Designing a helical minibinder against a Bacillaceae DUF2188 protein

The starting design was a 93-residue helical minibinder that lay with its second and third helices against the target, a DUF2188 domain-containing protein from Bacillaceae. All structures here were computed, and every verdict on binding came from assessing those modelled interfaces, with nothing measured.

Target sequence: MSWTKNDYPNSMKNLPEATRNKAIEIANALLDDQYDEGRAIAIATSQAEKMKNENQEMYHVVPHDDKWAIKKENSNEVDEIFTTKQEAMEKGHSLIKTEDVHLTIHRQDGTIERVQNQGS

Starting design: SLSDRDRRRIRRLYEEILRLLTRFFSRRTAESLVRDFLSAFEGHGDDRQLVRIIFRVTLRMEGVELKDSRVRRLFREVFDLAEELYDVMARAR

Co-folded model of the target and the binder:
């Protein structure tokens, strides 16, 4: 009776994974509240895309002392510190997949190497 | 046009709502939820139930573990403040 990450409406197939998971949760909640299936899917898809556009966090992989860190763009505090750049990037890629964030990757000298998000 | 009293009231209501929501959400998510709450009062149908469902799902997606009674109470508190905010904004026009 409920949609899952492995069994969802065809209309959601082209959504990024994090956005699709949000749409599934909204759709299931609407079905539980007696919305018809077509309306539930349409509302859920629209709302999930709206949340992506308005809630997209900006994270950075930056050098931090002798190590590397993940921090939010507007934060004076780092969120987590890693011994290597690769470890910080692996955490950043996990955040992209699960949290639908922008990830800006810096070089050792602090300049920007690249920007990634769920469509990259 | 808005009086200074109305501007101060609107600012206080908005910041109080954000204070409640940012305990659980990022500021951007909280601001998005406020816009959803306000849109429910614009006369495009009664979307209170829809906004409540979205609020509950958003809490769950953030990993917030609250009992349903706490979620309902929080929603009502925020929704009542948002209604007051909407009323001040609408009457000040």
């Amino acid at each position: 009776m409920s949609w899952t990450k492995n069994d969802y409406p065809n209309s959601m197939k082209n959504l990024p994974e994090a956005t699709r998971n949000k749409a599934i949760e909204i759709a299931n909640a609407l079905l539980d509240d007696q919305y018809d299936e077509g309306r539930a899917i349409a509302i859920a898809t629209s709302q999930a895309e709206k949340m992506k556009n308005e809630n997209q966090e900006m994270y950075h992989v930056v050098p931090h002392d002798d190590k590397w860190a993940i921090k939010k763009e507007n934060s004076n505090e780092v969120d987590e510190i890693f011994t290597t750049k690769q470890e910080a990037m692996e955490k950043g890629h996990s955040l992209i997949k699960t949290e639908d964030v922008h990830l800006t990757i810096h070089r050792q000298d602090g300049t920007i190497e690249r920007v990634q998000n769920q469509g990259s | 046009s808005l009086s200074d009293r109305d501007r101060r009231r609107i600012r206080r209501l908005y910041e109080e709502i954000l204070r409640l929501l940012t305990r659980f959400f990022s500021r951007r998510t909280a601001e998005s939820l406020v816009r959803d709450f306000l849109s429910a009062f614009e006369g495009h149908g009664d979307d209170r139930q829809l906004v409540r469902i979205i609020f509950r799902v958003t809490l769950r997606m953030e990993g917030v573990e609250l009992k349903d009674s706490r979620v309902r109470r929080l929603f009502r508190e925020v929704f009542d403040l948002a209604e007051e905010l909407y009323d001040v904004m609408a009457r000040a026009r």

Helix 3 supplied most of the nonpolar contact. Its Leu50, Ile53, Ile54, Val57 and Met61 covered a target surface formed by Lys22, Glu25, Ile26, Ala29, Leu30, Asp33, Ile43 and Gln47. Helix 2 made mainly polar contacts, with the target's Gln47, Lys50, Glu54 and Asn55. Each design below was made from the current lead, initially this starting design, and compared with it. Mutations always refer to the binder.

1. Ile54Leu + Arg60Leu altered helix 3, where Ile54 rested against the target's Gln47 and Arg60 formed a salt bridge with its Glu25. The design was predicted to bind more weakly and was dropped. It could not be placed reliably on the target. Leucine cannot pair with a carboxylate, so losing the salt bridge was a plausible cause, though the new shape at position 54 may also have mattered.

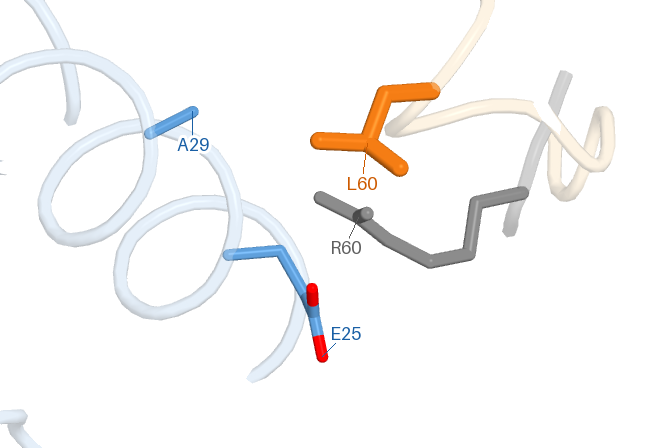
Arg60Leu near the target's Glu25 and Ala29, with the variant overlaid on the earlier pose; in the close-ups, the old side chain is gray, the new one orange and target residues blue. These views use one predicted model apiece and draw its polar contacts as dashes; only those that persist from model to model count as bonds in the text.

2. Gln49Asn shortened an amide side chain on helix 3 that touched and hydrogen-bonded to the target's Asp33. Predicted affinity increased greatly, and this design became the current lead. Asn49 hydrogen-bonded to the target's Tyr35 as well as Asp33, suggesting that the shorter amide sat better between them. The pose also shifted: the binder's Ser39 gained a hydrogen bond to the target's Gln47, while its Asp36 gave up a salt bridge to the target's Lys50 and met Met51.

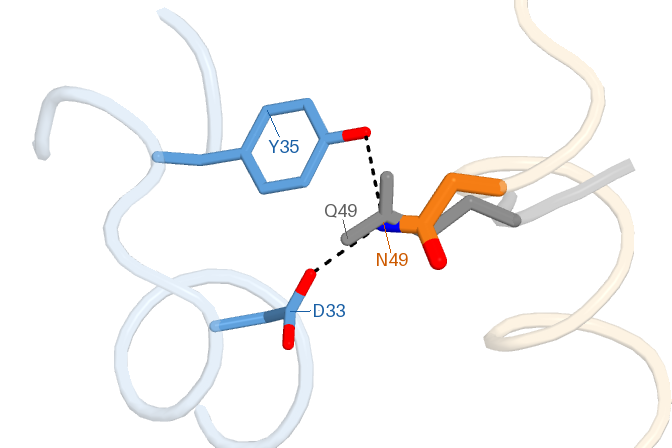
Gln49Asn beside the target's Asp33 and Tyr35.

3. His44Ala + Val57Arg changed a helix 2 residue lying against the target's Ile43 and a helix 3 residue lying against its Glu25 and Ile26. Together they were predicted to be very harmful, and neither was kept. No trustworthy pose emerged. A long, charged arginine may have fitted poorly in valine's place, but alanine also removed a contacting ring, so the blame could not be assigned.

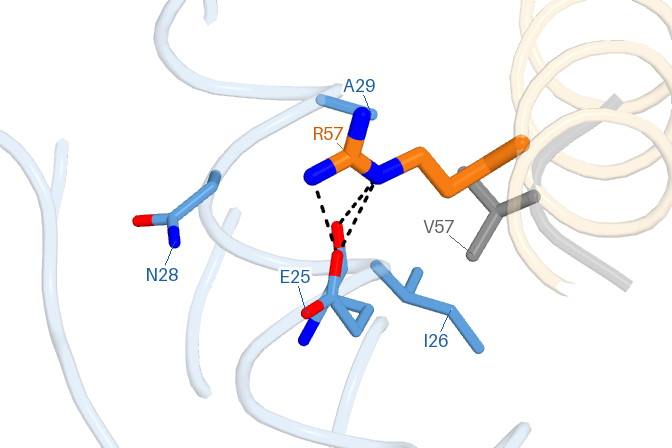
Val57Arg with the target's Glu25, Ile26, Asn28 and Ala29.

4. Gly43Gln added a side chain on helix 2, where glycine only grazed the target's Lys50. This design was predicted to bind far more weakly and was discarded. The glutamine merely brushed the target's Ser46, Gln47 and Lys50, and the binder's Ser39 lost its hydrogen bond to Gln47. Those small changes hardly explained the size of the effect. Glycine may have allowed a close approach or a backbone shape that glutamine did not.

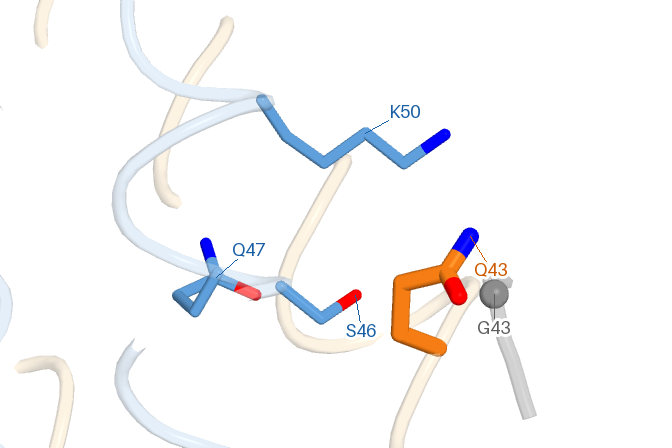
Gly43Gln near the target's Ser46, Gln47 and Lys50.

5. Ile54Val + Arg56Ile trimmed the residue against the target's Gln47 and replaced a helix 3 arginine that scarcely reached its Ala29. The pair was predicted to be harmless, with no real gain, so the lead stayed. Val54 touched the target's Gln47 and Met51, while Ile56 made no lasting contact. In a shifted pose, the binder's Asp36 paired with the target's Lys22. Valine probably preserved enough of isoleucine's branched shape, and Arg56 appeared dispensable.

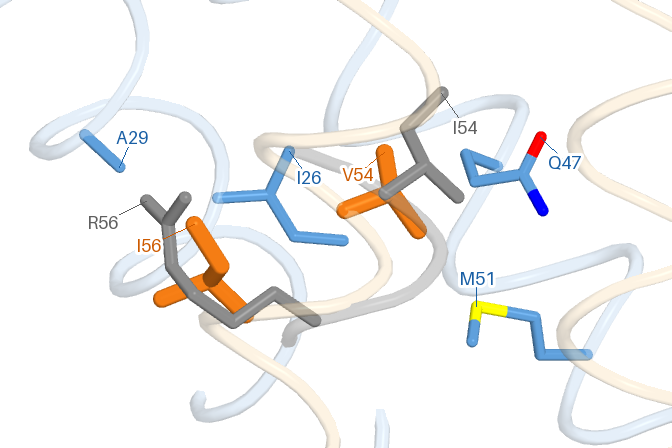
Ile54Val + Arg56Ile with the target's Ile26, Ala29, Gln47 and Met51.

6. Leu50Tyr + Arg56Trp put aromatic rings on helix 3. Leu50 had nestled against the target's Leu30 and Ile43, while Arg56 lay at the fringe near its Ala29. The mutations were predicted to diminish binding sharply and were rejected. The model found no convincing arrangement for the complex. Crowding was a reasonable guess, although either ring could have been responsible.

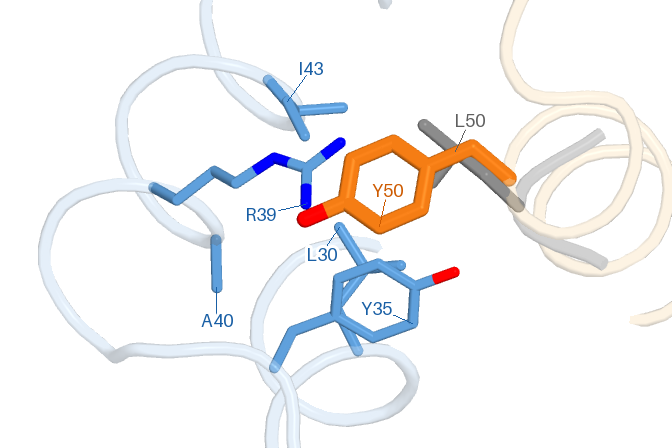
Leu50Tyr, overlaid on the earlier pose, among the target's Leu30, Tyr35, Arg39, Ala40 and Ile43.

7. Val57Ile added one methylene group to the residue facing the target's Glu25 and Ile26. Predicted affinity decreased steeply, and valine was retained. Ile57 kept those contacts and reached the target's Ala29. Elsewhere, however, the binder's Ser39 lost the target's Gln47 and Lys50, and its Asn49 lost the hydrogen bond to the target's Tyr35. Extra bulk at a snug site probably disturbed the seating of both helices.

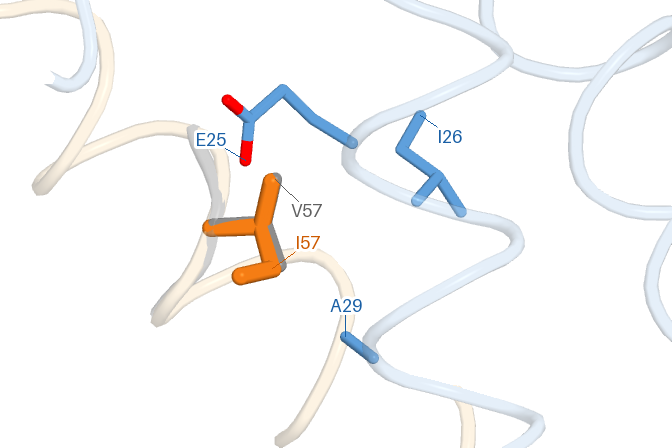
Val57Ile by the target's Glu25, Ile26 and Ala29, with the old binder overlaid on the new pose.

8. Ile53Val removed one methylene group from a helix 3 residue covering the target's Ala29, Leu30 and Asp33. Predicted binding was essentially unchanged, and the lead stood. Val53 touched the same residues. The binder's Leu50 gained a backbone hydrogen bond to the target's Tyr35, while its Thr58 lost contact with the target's Met51. This patch seemed to accept either branched hydrophobic residue.

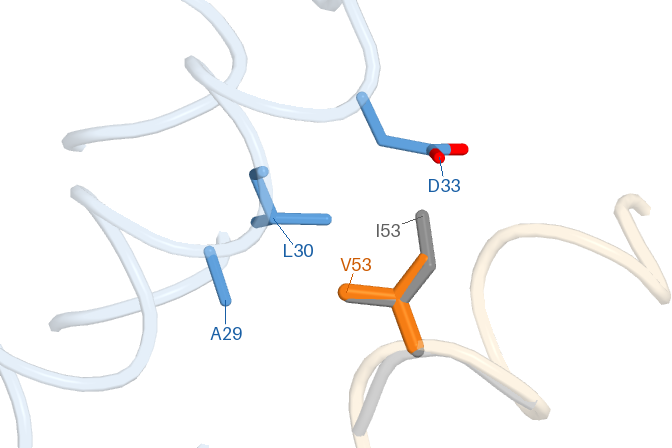
Ile53Val against the target's Ala29, Leu30 and Asp33, with the old binder overlaid on the new pose.

9. Glu31Gln + Leu50Ala neutralized a helix 2 residue with no persistent target contact and cut back the leucine touching the target's Leu30 and Ile43. The design was predicted to bind much more tightly and became the current lead, with both mutations carried forward. Gln31 still made no stable contact. The pose shifted, and Ala50 lay against the target's Tyr35 and hydrogen-bonded to it through the backbone. The binder's loop residue Asp47 also came against that tyrosine. The small alanine probably let this region settle closer, though neither mutation was tested alone.

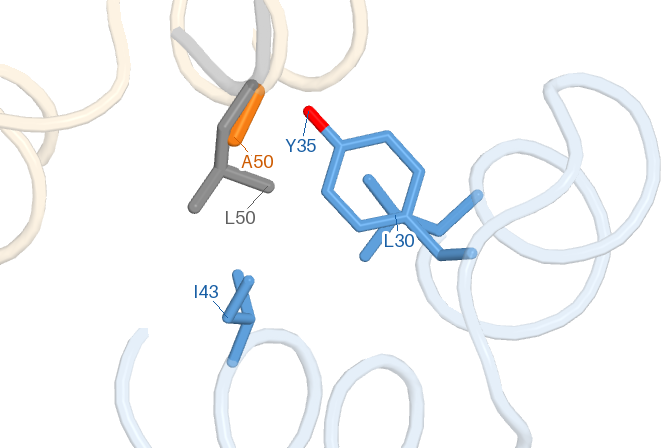
Leu50Ala near the target's Leu30, Tyr35 and Ile43, with the old binder overlaid on the new pose.

10. Ala50Met placed a long, flexible side chain where alanine touched the target's Tyr35 and made a backbone hydrogen bond to it. The mutation was predicted to be harmful and was not adopted. Met50 contacted the target's Tyr35 and Ile43, but the backbone hydrogen bond was gone. This supported the inference that a close approach here was worth more than added hydrophobic surface.

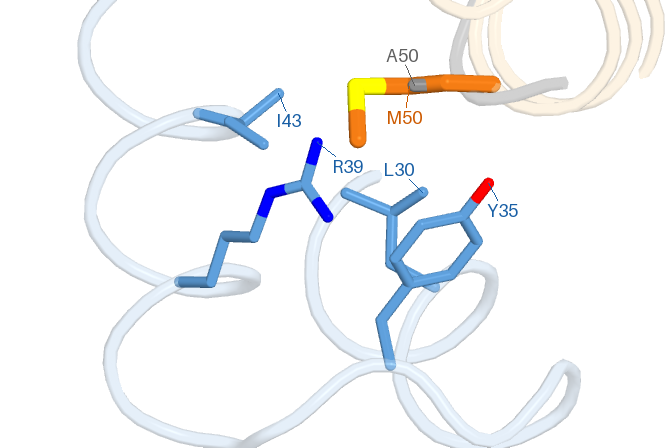
Ala50Met among the target's Leu30, Tyr35, Arg39 and Ile43.

11. Arg28Asp reversed a charge on helix 2, at a residue that in the current lead only skimmed the target's Asn74. The design was predicted to bind about as well as the lead, which remained in place. Asp28 was similarly marginal to Asn74. The position was probably too peripheral for its charge to matter.

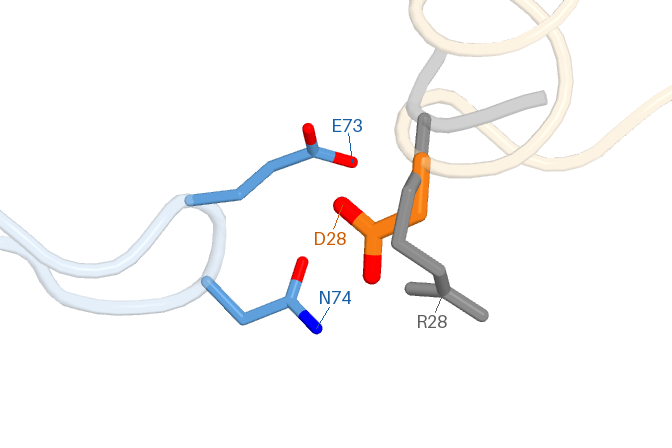
Arg28Asp near the target's Glu73 and Asn74.

12. Asp36Glu lengthened an acidic helix 2 residue that touched the target's Met51 and made a backbone hydrogen bond with its Gln47. Predicted affinity decreased, so aspartate stayed. Glu36 kept those contacts and added a salt bridge to the target's Lys22, but the pose shifted and the binder's Ser39 lost its hydrogen bond to Gln47. The new ion pair apparently did not repay the cost of repositioning the binder.

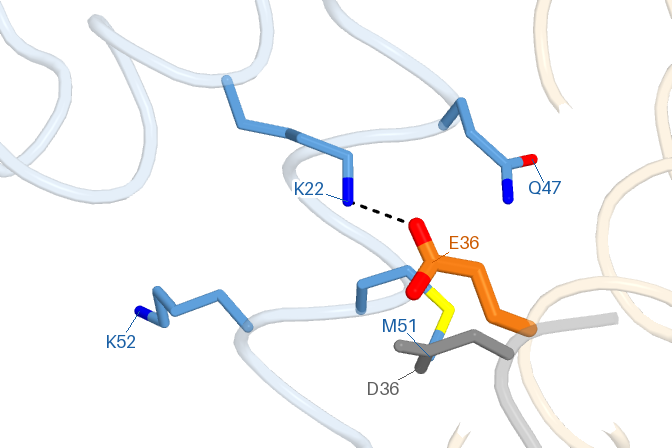
Asp36Glu with the target's Lys22, Gln47, Met51 and Lys52.

13. Met89Gln made a helix 4 residue polar, at a position with no regular target contact. It was predicted to be neutral and was not carried forward. Gln89 touched and hydrogen-bonded to the target's Arg107, and the binder's Tyr14 and Arg35 reached the target's Thr111 and Ile112, respectively. The binder's Ser39 lost its bond to the target's Gln47. The gains may have offset that loss, or all these changes may have mattered little.

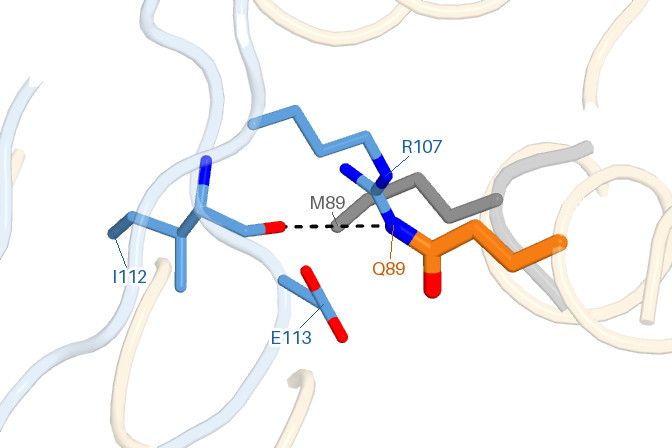
Met89Gln near the target's Arg107, Ile112 and Glu113.

14. Val57Leu lengthened the side chain against the target's Glu25 and Ile26 and moved its branch point outward. A large drop in affinity was predicted, and the lead was kept. Leu57 touched the same residues, but the binder's Arg60, one helical turn away, lost its salt bridge to Glu25. As with isoleucine, a residue only a little larger than valine seemed to disrupt other contacts.

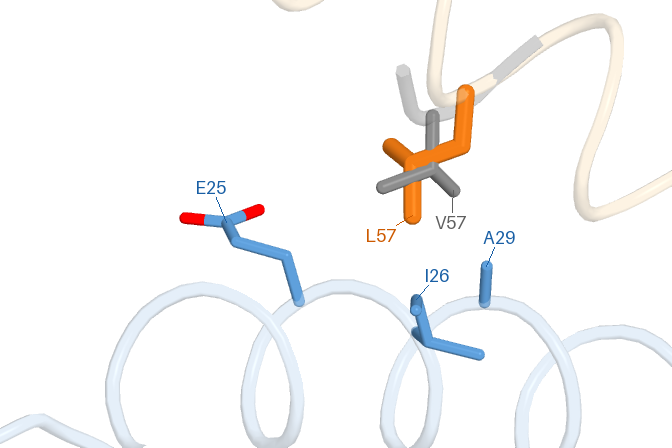
Val57Leu facing the target's Glu25, Ile26 and Ala29.

15. Ser39Ala + Ala50Glu changed both contacting helices. Ser39 had hydrogen-bonded to the target's Gln47 and touched its Lys50, while Ala50 sat against its Tyr35. The combination was predicted to diminish binding greatly and was set aside. Ala39 kept only the Lys50 contact. In a shifted pose, Glu50 formed a salt bridge with the target's Arg39 and touched its Ile43, but both it and the binder's Asp47 no longer lay against Tyr35. Bulk at position 50 was again a likely problem, although the missing serine hydroxyl may have contributed.

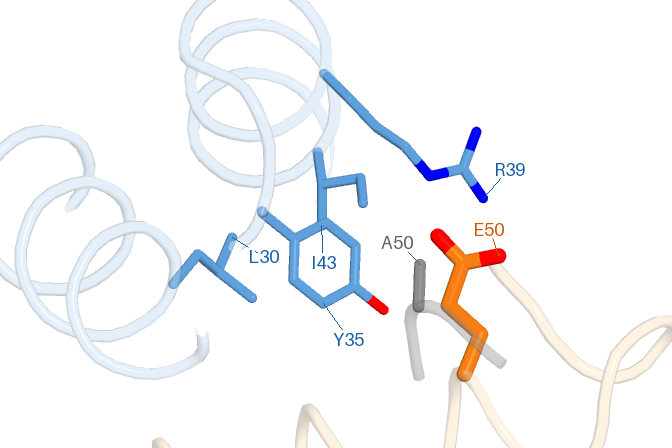
Ala50Glu among the target's Leu30, Tyr35, Arg39 and Ile43.

16. Ile54Tyr + Arg93Glu enlarged the residue against the target's Gln47 and reversed the charge of the binder's last residue, which lay only loosely near the target's Arg107. This design was predicted to bind much more weakly and went no further. Tyr54 touched the target's Lys22, Ile26 and Gln47 and hydrogen-bonded to Lys22, while Glu93 had no consistent partner. The pose shifted, and the binder's Asp36 traded its backbone bond to Gln47 for a salt bridge with Lys22. The ring may have pushed the helices out of place, though its effect was not isolated.

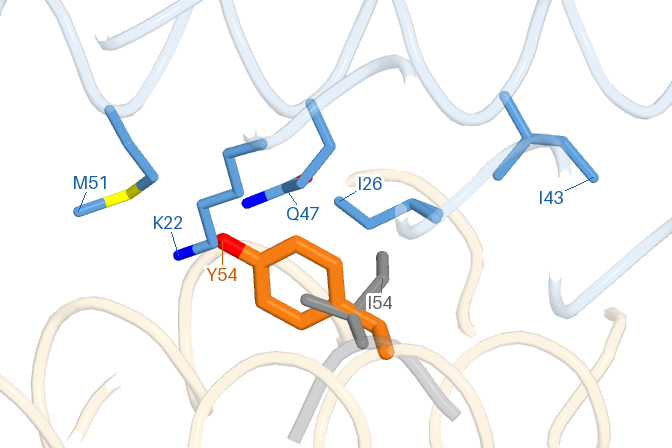
Ile54Tyr with the target's Lys22, Ile26, Ile43, Gln47 and Met51.

17. His44Phe + Met89Leu swapped the ring against the target's Ile43 and replaced the helix 4 methionine that had no steady partner. The mutations were predicted to be harmless but no help, and the lead did not change. Phe44 touched the target's Ile43 and Ser46, and Leu89 made no lasting contact. Either ring seemed adequate at position 44. The hydrogen bond from the binder's Ser39 to the target's Gln47 disappeared again, suggesting that its loss alone could not explain the earlier predicted declines.

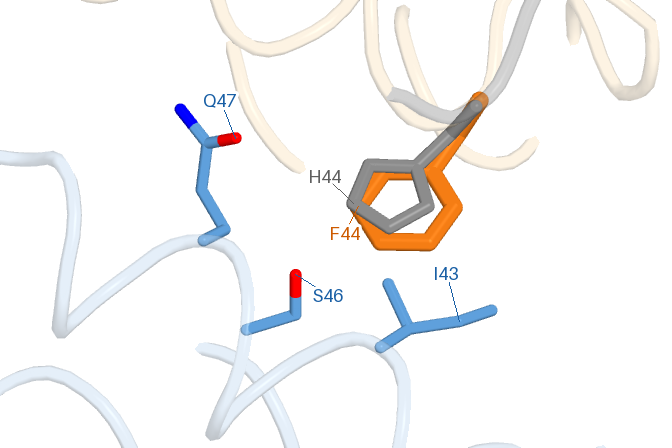
His44Phe beside the target's Ile43, Ser46 and Gln47.

18. Tyr14Phe + Val57Pro removed a hydroxyl from a helix 1 residue with no sustained target contact and put proline in place of the valine against the target's Glu25 and Ile26. Predicted affinity decreased markedly, and both were rejected. Phe14 stayed clear of the target, and Pro57 touched only Glu25. As the pose shifted, the binder's Arg60 lost its salt bridge to Glu25, and its Met61 left the target's Lys22 and Glu25. Proline lacks the backbone NH needed within a helix, making it the likelier cause.

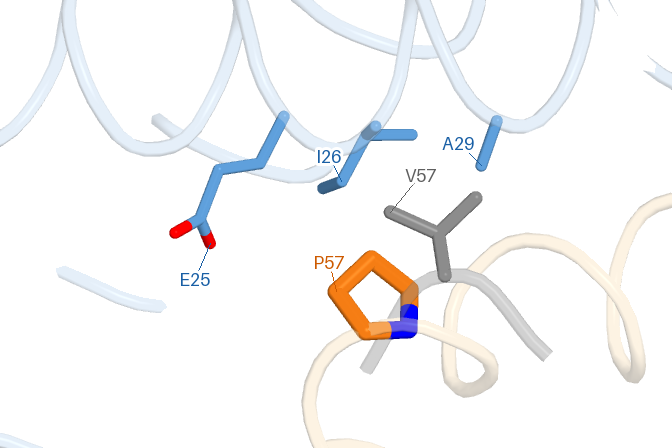
Val57Pro near the target's Glu25, Ile26 and Ala29.

The best design overall was design 9, carrying Glu31Gln + Gln49Asn + Leu50Ala. It was predicted to bind far more tightly than the starting design, and its interface was modelled with confidence.

Final design: SLSDRDRRRIRRLYEEILRLLTRFFSRRTAQSLVRDFLSAFEGHGDDRNAVRIIFRVTLRMEGVELKDSRVRRLFREVFDLAEELYDVMARAR

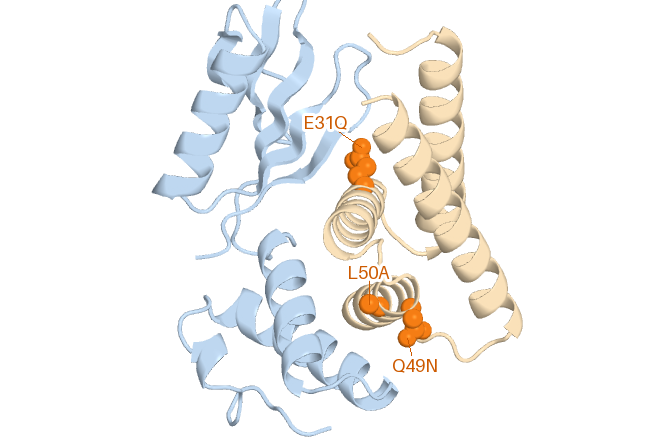
The whole final complex, with the target pale blue, the binder pale orange and the side chains that differ from the start shown as orange spheres.

For this target, the predictions favored a close fit around its Tyr35. That meant a short amide at binder position 49, hydrogen-bonding to the target's Asp33 and Tyr35, and a small residue at position 50. Beside them, the binder's Asp47 hydrogen-bonded to Tyr35 and paired with the target's Arg39.

Along helix 3, the predictions favored compact, branched hydrophobic residues: isoleucine or valine at 53, over the target's Ala29 and Leu30, the same at 54, against its Gln47, and specifically valine at 57, against its Glu25 and Ile26. The binder's Arg60 and Met61 completed that surface at Glu25. On helix 2, the preferred residues were aspartate at 36, glycine at 43 and a ring at 44, with Ser39 facing the target's Gln47 and Lys50. Binder positions 28 and 89 tolerated the changes tried.

The predictions argued against added bulk at binder positions 43, 50 and 57 and, less certainly, against tyrosine at 54 or proline within helix 3. New salt bridges and extra hydrophobic contacts brought no predicted benefit when they came at the expense of the close seating of the two helices.